User: The target is a nuclear transport factor 2 family protein from Alphaproteobacteria. Where does this 63-residue minibinder sit on it?

Target sequence: MEYWNCGANGRSGARGGNMTDKEIATRLRRLEDREEIRVLVALYSKHVDDHDFSALATLWAPDARYSWKDSPDVTIGGEKVAALLKSRIEPTGPSFHVNHDHVIEFGDDPDHATGLVCAHAETSGPTGQNMAAIRYHDRYVRHGGQWKFAERALAFLYFTPVGDYHEIMRAEHRMRLPNGKTLLAHWPTFQS

Starting binder: MRRSYADLTAEEIRAVIREYQRLERRRRENGGKASEEEEEEIAELWAIIFMWMFNISIDLDDD

Folding the sequences together gives this model.
């Protein structure tokens, strides 16, 4: 194992390009923030799949928002979001949510961030087994020393009964309903 | 007309799910056949469950 850095540490500032202790601490905090946000997103999927509703409820800021992307049907308030999720998930069977890539962006405010999570899901609802491809449009906030969801908005590439999967990517209307009704997928936006 | 079923109680949605499952099972046991009225009811119950599950409003009557 190599030594990491046993060089000269003492002189600060004007004599070289060495990072200060303050700069190192800031960079380390930013890396920790990214990792904590990744864990927050992973815990959402874990708690949903485990039906661990008390743990799931802890993930939301007090004024959190939850919806389909661009839907007028927005749930506002961390307690209301938690109650909604419990009521909708509790009667379902097994599910498997898999998060893939996660783009995280920080702005000028170190206690706020945004994210875009690409995900797949297999679900077993009251009406049968479905497959979905999802982008979560997230806002995150540090609240009480912990990163929480400030917002989660779901955008579907598709939501489909398993039997229809072989055709789904050929359609514009990739949200499949039982009465022959379909809805336009939420993305890609270059087709709308 | 947009419809919303977000406010169904646990008891109400459970009743909808049971009726959907009863009719769907009956159709399967009858060789995949149901009356036109039963097919419409199955589709309507499914749409209620879908809108409730995702907490959304959609227009079911436009094609």
């Amino acid at each position: 194992m190599e030594y990491w850095n046993c060089g000269a540490n003492g002189r600060s500032g004007a004599r070289g390009g060495n990072m200060t202790d303050k700069e190192i601490a800031t960079r380390l905090r930013r890396l920790e923030d990214r990792e904590e946000i990744r864990v927050l997103v992973a815990l959402y999927s874990k708690h949903v799949d485990d039906h661990d509703f008390s743990a799931l409820a802890t993930l939301w800021a007090p004024d959190a928002r939850y919806s389909w992307k661009d839907s007028p049907d927005v749930t506002i308030g961390g307690e209301k979001v938690a109650a909604l999720l419990k009521s909708r998930i509790e009667p379902t069977g097994p599910s498997f949510h898999v998060n893939h890539d996660h783009v995280i962006e920080f702005g000028d405010d170190p206690d706020h961030a945004t994210g875009l999570v690409c995900a797949h899901a297999e679900t077993s609802g009251p009406t049968g087994q479905n497959m979905a491809a999802i982008r979560y449009h997230d806002r995150y906030v540090r609240h009480g020393g912990q990163w929480k969801f400030a917002e989660r908005a779901l955008a579907f590439l598709y939501f489909t009964p398993v039997g229809d999967y072989h055709e789904i990517m050929r359609a514009e209307h990739r949200m499949r309903l039982p009465n022959g009704k379909t809805l336009l997928a939420h993305w890609p936006t270059f087709q709308s | 007309m947009r419809r919303s079923y977000a406010d169904l109680t646990a008891e109400e949605i459970r009743a909808v799910i049971r009726e959907y499952q009863r009719l769907e099972r009956r159709r399967r046991e009858n060789g995949g056949k149901a009356s036109e009225e039963e097919e419409e009811e199955i589709a309507e119950l499914w749409a209620i469950i879908f809108m409730w599950m995702f907490n959304i409003s959609i227009d079911l009557d436009d094609d």

Advisor: The site combines hydrophobic strand residues of the target, including Trp68, Phe159 and Leu177, with a helix bearing Arg88 and loops around Asp73, Pro126 and Pro178. The binder meets it mainly with two helices and the loop that follows them. All structures and binding outcomes here are computed predictions, not laboratory measurements.

User: Imagine a candidate that differs from the starting binder only by Leu60 to Tyr. How would its affinity compare?

Advisor: Predicted affinity is roughly unchanged. In this loop position, leucine and tyrosine alike only graze the target's Lys181, so the ring seems to add little. The starting binder remains the best design so far.

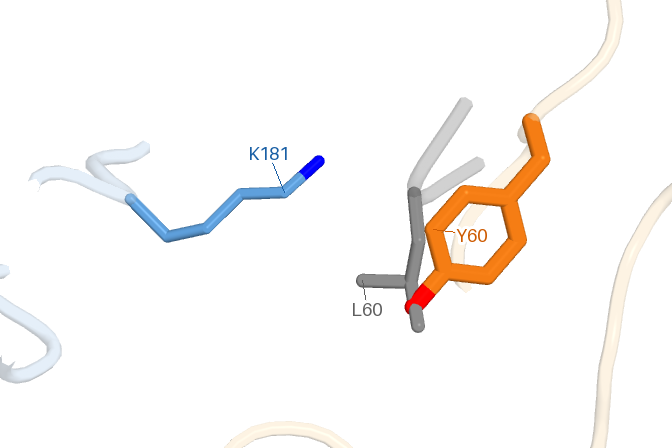
Leu60 to Tyr, with the old side chain in gray, the new one in orange and the target's Lys181 in blue. Here and below, any dashes link polar atoms that lie close in one sampled model; the text follows the consensus of the predictions, so the two can differ.

User: Is the Trp46 to Ser candidate a poorer binder?

Advisor: No, it is predicted to be a far better one. In the second helix, tryptophan lies against the target's Thr127 and Pro178. Serine keeps only Pro178, while the binder's Ala43 gains a backbone hydrogen bond to the target's Asn179. Removing bulk may let the helix settle against that loop. Ser46 is carried forward.

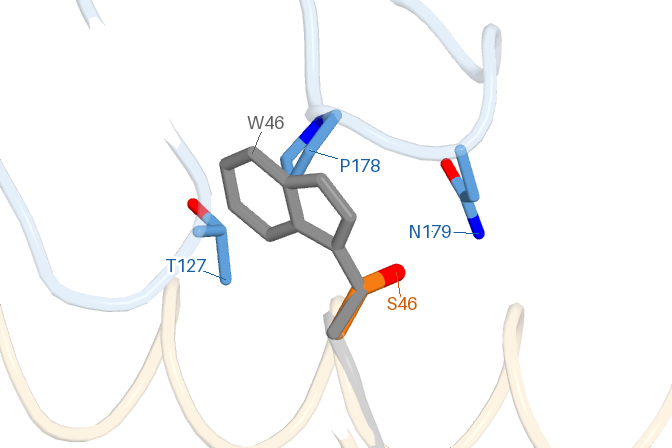
Trp46 to Ser, beside the target's Thr127, Pro178 and Asn179.

User: What affinity change is expected for Ile49 to Thr with Asp63 to Lys?

Advisor: A large decrease, with no reliable placement of the binder. Ile49, in the second helix, rests on the target's Pro126 and Thr127, whereas terminal Asp63 hardly reaches its Lys181. Lost hydrophobic packing or new charge repulsion could matter, but their effects cannot be separated.

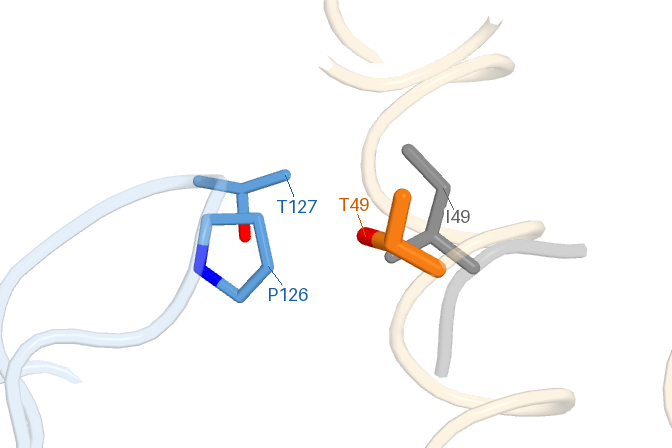
Ile49 to Thr, beside the target's Pro126 and Thr127.

User: With Gln21 to Met and Ser46 to Asp, is binding stronger or weaker?

Advisor: Much weaker in the prediction, and the bound arrangement is uncertain. Beforehand, Gln21 in the first helix skims the target's Pro126, and Ser46 meets its Pro178. A charge beside that proline may be costly, though the methionine could also be responsible.

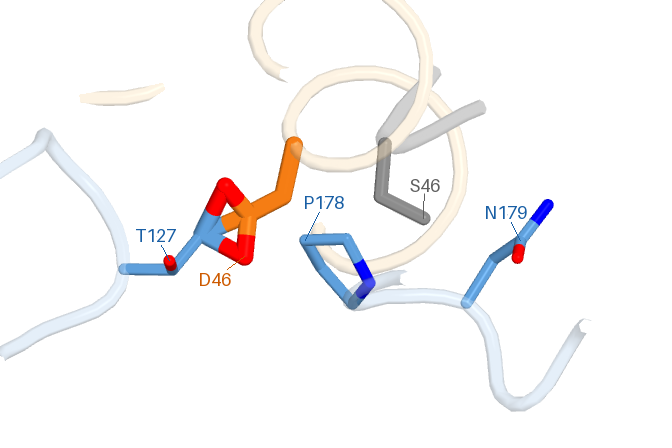
Ser46 to Asp, near the target's Thr127, Pro178 and Asn179.

User: Does Trp52 to Asp tighten or loosen the modelled complex?

Advisor: It loosens it greatly, leaving no dependable pose. Trp52, in the second helix, covers the target's Ser87, Arg88 and Pro91 and makes a backbone hydrogen bond to that arginine. Aspartate could in principle pair with arginine, but apparently cannot stand in for the broad ring.

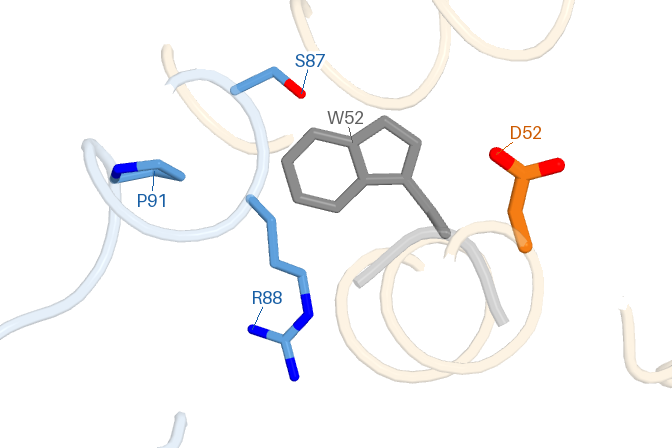
Trp52 to Asp, with the target's Ser87, Arg88 and Pro91.

User: Does the Ser57 to Val candidate bind more tightly than the best design so far?

Advisor: No, it is predicted to bind far less tightly. This loop serine hydrogen-bonds to the target's Asp73 through both backbone and side chain. Valine retains only the backbone bond, which suggests that the hydroxyl is valuable beside the carboxylate.

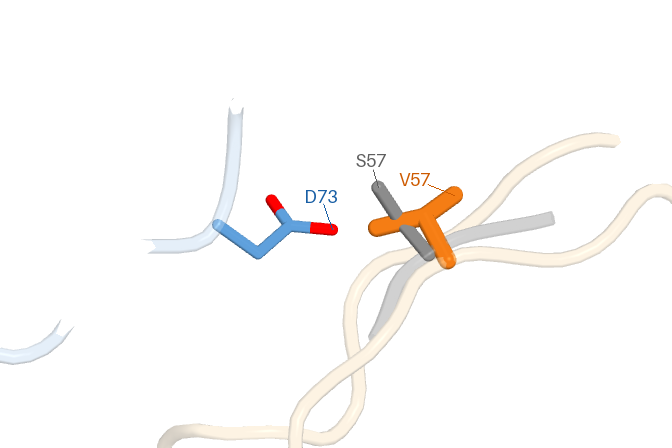
Ser57 to Val, beside the target's Asp73.

User: Suppose Ser46 to Tyr comes with Trp52 to Tyr. How would affinity compare?

Advisor: It is computed to be far lower. Tyr46 reaches the target's Thr127, Leu177 and Pro178, while Tyr52 adds a hydrogen bond to its Arg88 but gives up its Ser87 and Pro91. The binder's Met53 and Asn55 also gain contacts with that arginine, and its Asp62 forms a salt bridge with the target's Lys181, but its Ala43 loses the backbone bond. Renewed bulk at 46 or reduced coverage at 52 may outweigh the additions.

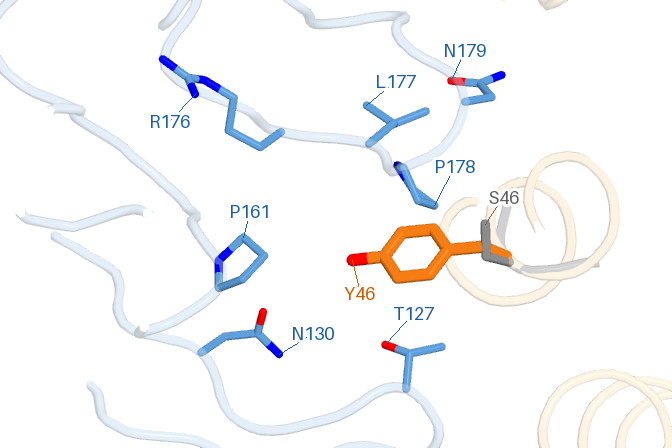
Ser46 to Tyr, among target residues including Thr127, Leu177, Pro178 and Asn179.

User: Do Phe50 to Tyr and Trp52 to Gln make a poorer binder?

Advisor: Yes, a far poorer one by prediction, with no trustworthy pose. Phe50, in the second helix, nestles among the target's Trp68, Phe159, Leu177 and Pro178. A hydroxyl may suit that greasy patch badly, but losing the Trp52 ring could be enough by itself.

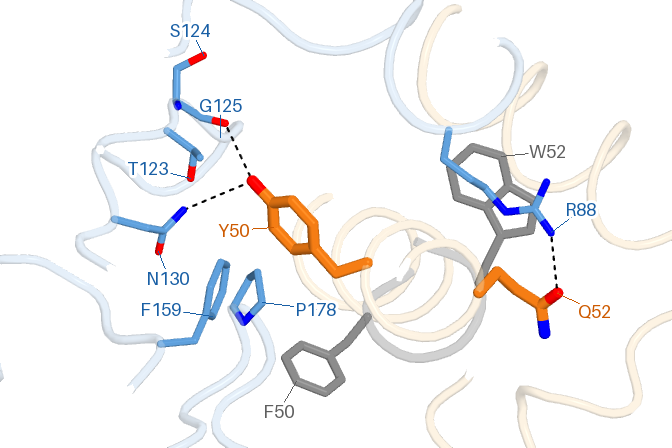
Phe50 to Tyr and Trp52 to Gln, with target residues including Arg88, Phe159 and Pro178.

User: What is the expected affinity change for Leu60 to Ile?

Advisor: A decrease. Isoleucine brushes the target's Leu177 as well as its Lys181, and such marginal contacts do not explain the loss. Leu60 stays.

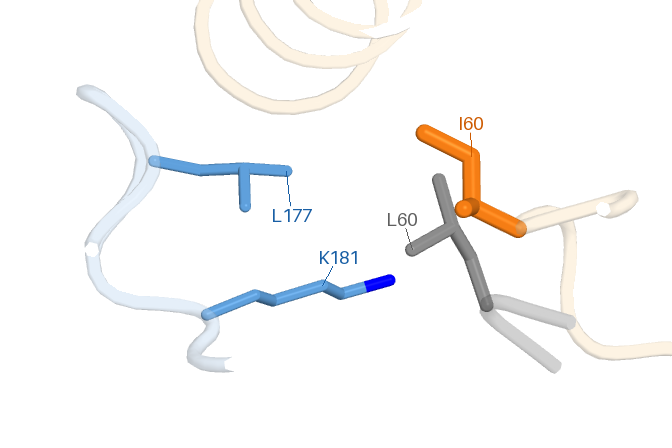
Leu60 to Ile, near the target's Leu177 and Lys181.

User: Stronger or weaker: which describes Ile17 to Met?

Advisor: Weaker, by a wide predicted margin. Ile17, in the first helix, sits against the target's Pro126. Methionine keeps that contact and extends to the target's Pro91, so lost contact is not the explanation. Perhaps the compact, branched side chain fits better than a long, flexible one.

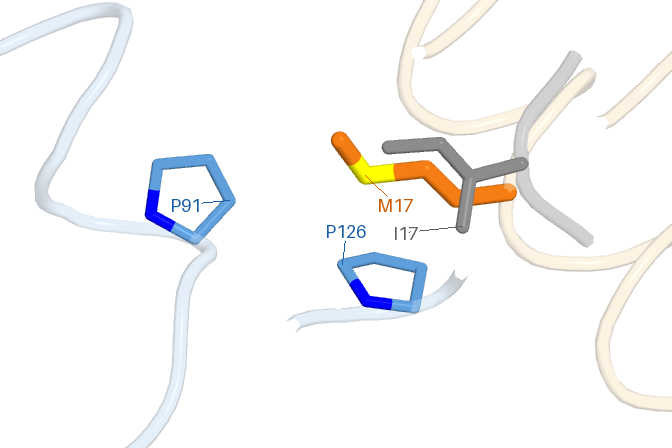
Ile17 to Met, with the target's Pro91 and Pro126.

User: Do Ala6 to Asp and Ile56 to Tyr tighten or loosen the modelled complex?

Advisor: They loosen it severely, and the binder cannot be placed with confidence. Both are loop positions: Ala6 makes a backbone hydrogen bond to the target's Arg88, and Ile56 leans on its Trp68. Tyrosine might crowd that tryptophan, but neither replacement can be singled out.

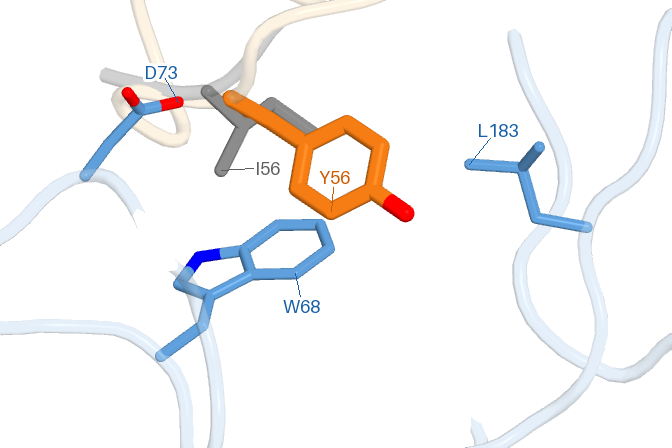
Ile56 to Tyr, near the target's Trp68, Asp73 and Leu183.

User: Does the Ala47 to Leu candidate bind more tightly?

Advisor: Yes, more tightly in the prediction. Both side chains, on the second helix, only lightly touch the target's Leu177 and Asn179, and the binder's Ala43 loses its backbone bond to the latter. Leucine may fill space at the rim, though the contacts offer no clear explanation. Leu47 joins Ser46 in the best design so far.

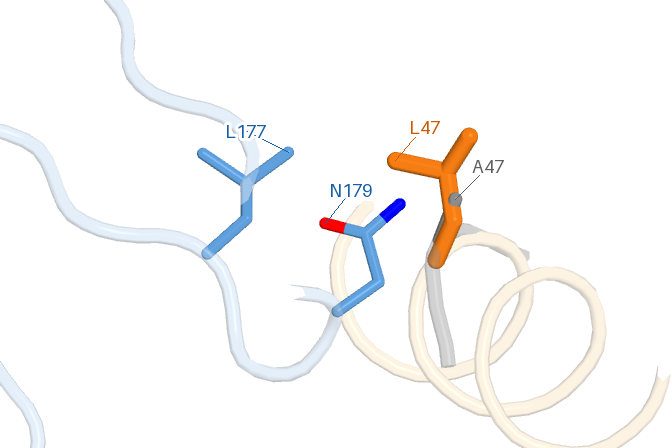
Ala47 to Leu, beside the target's Leu177 and Asn179.

User: Imagine changing that design only by Ser57 to Thr. How would affinity compare?

Advisor: Predicted affinity is lower. Threonine preserves the backbone and side-chain hydrogen bonds to the target's Asp73, so its extra methyl group may be awkward in this loop. Valine, also branched but without the hydroxyl, suffers a larger drop, suggesting that both shape and hydrogen bonding count.

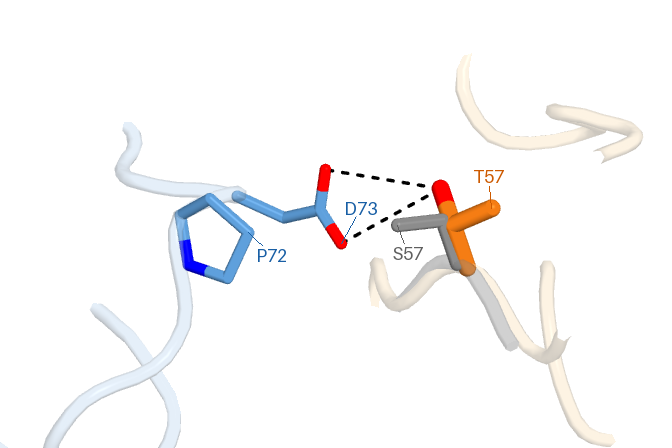
Ser57 to Thr, with the target's Pro72 and Asp73.

User: Is the candidate with Tyr20 to Glu and Ile56 to Thr a poorer binder?

Advisor: Yes, it is modelled as much poorer. Tyr20, in the first helix, presses on the target's Thr127, whereas glutamate scarcely reaches that loop. Thr56 still meets the target's Trp68, but is more polar. The binder's Ser46 also loses a hydrogen bond to the backbone of the target's Asn179. Either replacement could contribute.

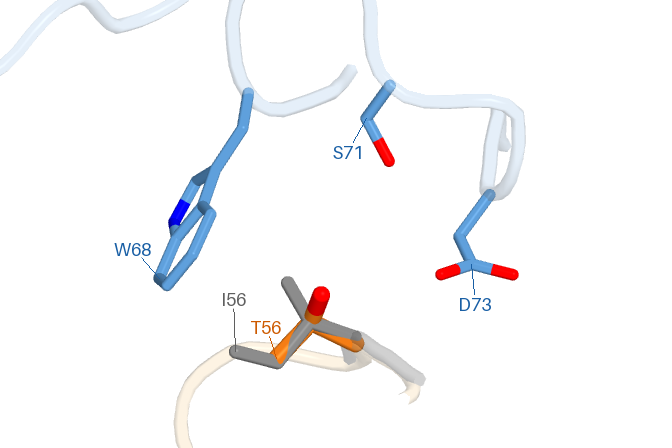
Ile56 to Thr, near the target's Trp68, Ser71 and Asp73.

User: What affinity change is expected from Glu37 to Ala?

Advisor: None to speak of. Neither side chain makes lasting contact with the target from this part of the second helix, which probably explains the indifference. Glu37 is retained.

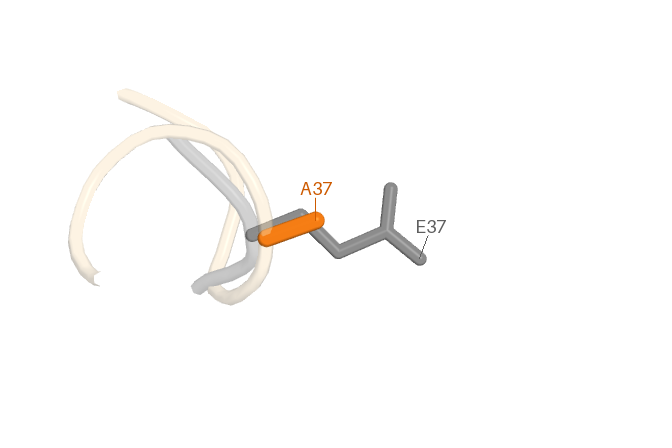
Glu37 to Ala, with no target residue close enough to be drawn.

User: Is binding stronger or weaker with Tyr20 to Met?

Advisor: Weaker, according to the prediction. Methionine still lies against the target's Thr127, but the binder's Ser46 again loses its bond to the backbone of the target's Asn179. The aromatic ring may help position the helices across both target loops.

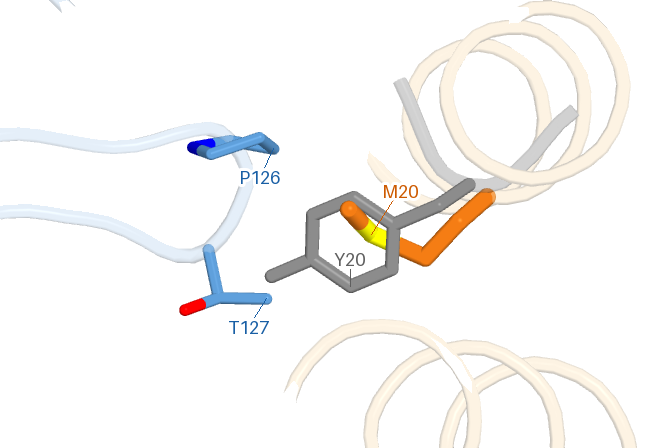
Tyr20 to Met, beside the target's Pro126 and Thr127.

User: Do Met1 to Glu and Ile58 to Leu tighten or loosen the modelled complex?

Advisor: They tighten it. Position 1 has no persistent target contact before or after, and loop residue 58 rests on the target's Leu183 either way. Leucine may fit that surface better, but the contacts do not show which replacement helps. Both are carried forward.

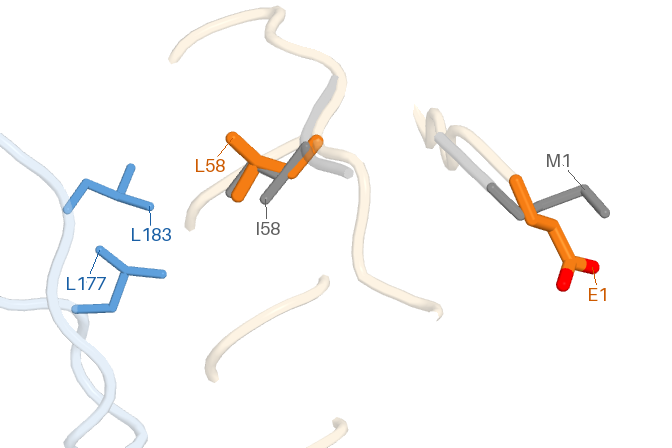
Ile58 to Leu and Met1 to Glu, with the target's Leu177 and Leu183.

User: Which design is best overall?

Advisor: The one combining Met1 to Glu, Trp46 to Ser, Ala47 to Leu and Ile58 to Leu. It is predicted to bind far better than the starting binder, with a confidently modelled interface.

Final binder: ERRSYADLTAEEIRAVIREYQRLERRRRENGGKASEEEEEEIAELSLIIFMWMFNISLDLDDD

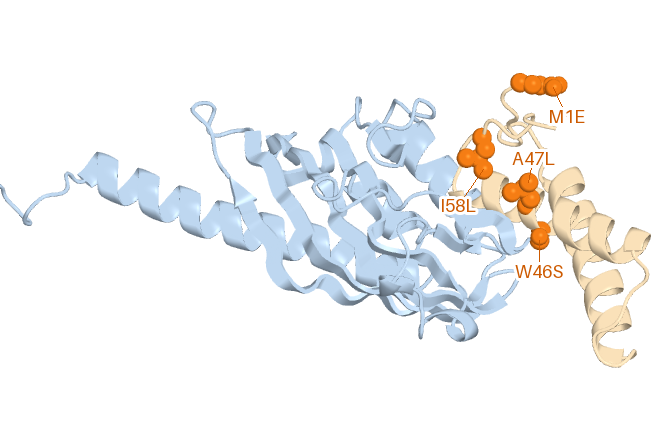
The whole final complex, with the target in pale blue, the binder in pale orange and the side chains that differ from the start as orange spheres.

User: What does this target want from a binder?

Advisor: The predictions favor an aromatic centre on the binder's second helix: Phe50 and Phe54 against the target's Trp68 and Phe159, and Trp52 across its Ser87, Arg88 and Pro91. The target's Pro126 and Thr127 loop is best served by the binder's branched Ile17 and Ile49 and aromatic Tyr20. Single replacements support the choices at 17, 20 and 52. The case for 49 and 50 rests on contacts and paired replacements, and that for 54 on contacts alone.

Near the target's Pro178 and Asn179, the predictions favor a small, uncharged serine at binder position 46 and leucine at 47. In the following loop, they favor Ser57 for bonding to the target's Asp73, flanked by aliphatic side chains at 56 and 58, although those flanking positions change only in paired replacements.

They argue against bulk at 46, aspartate in place of the ring at 52, branching at 57, methionine at 17 or 20, and isoleucine at 60. More tentatively, they discourage charge at 46 and added polarity at 20, 49, 50 or 56. Extra contacts alone do not ensure better predicted binding, and the fit of each side chain appears to matter more.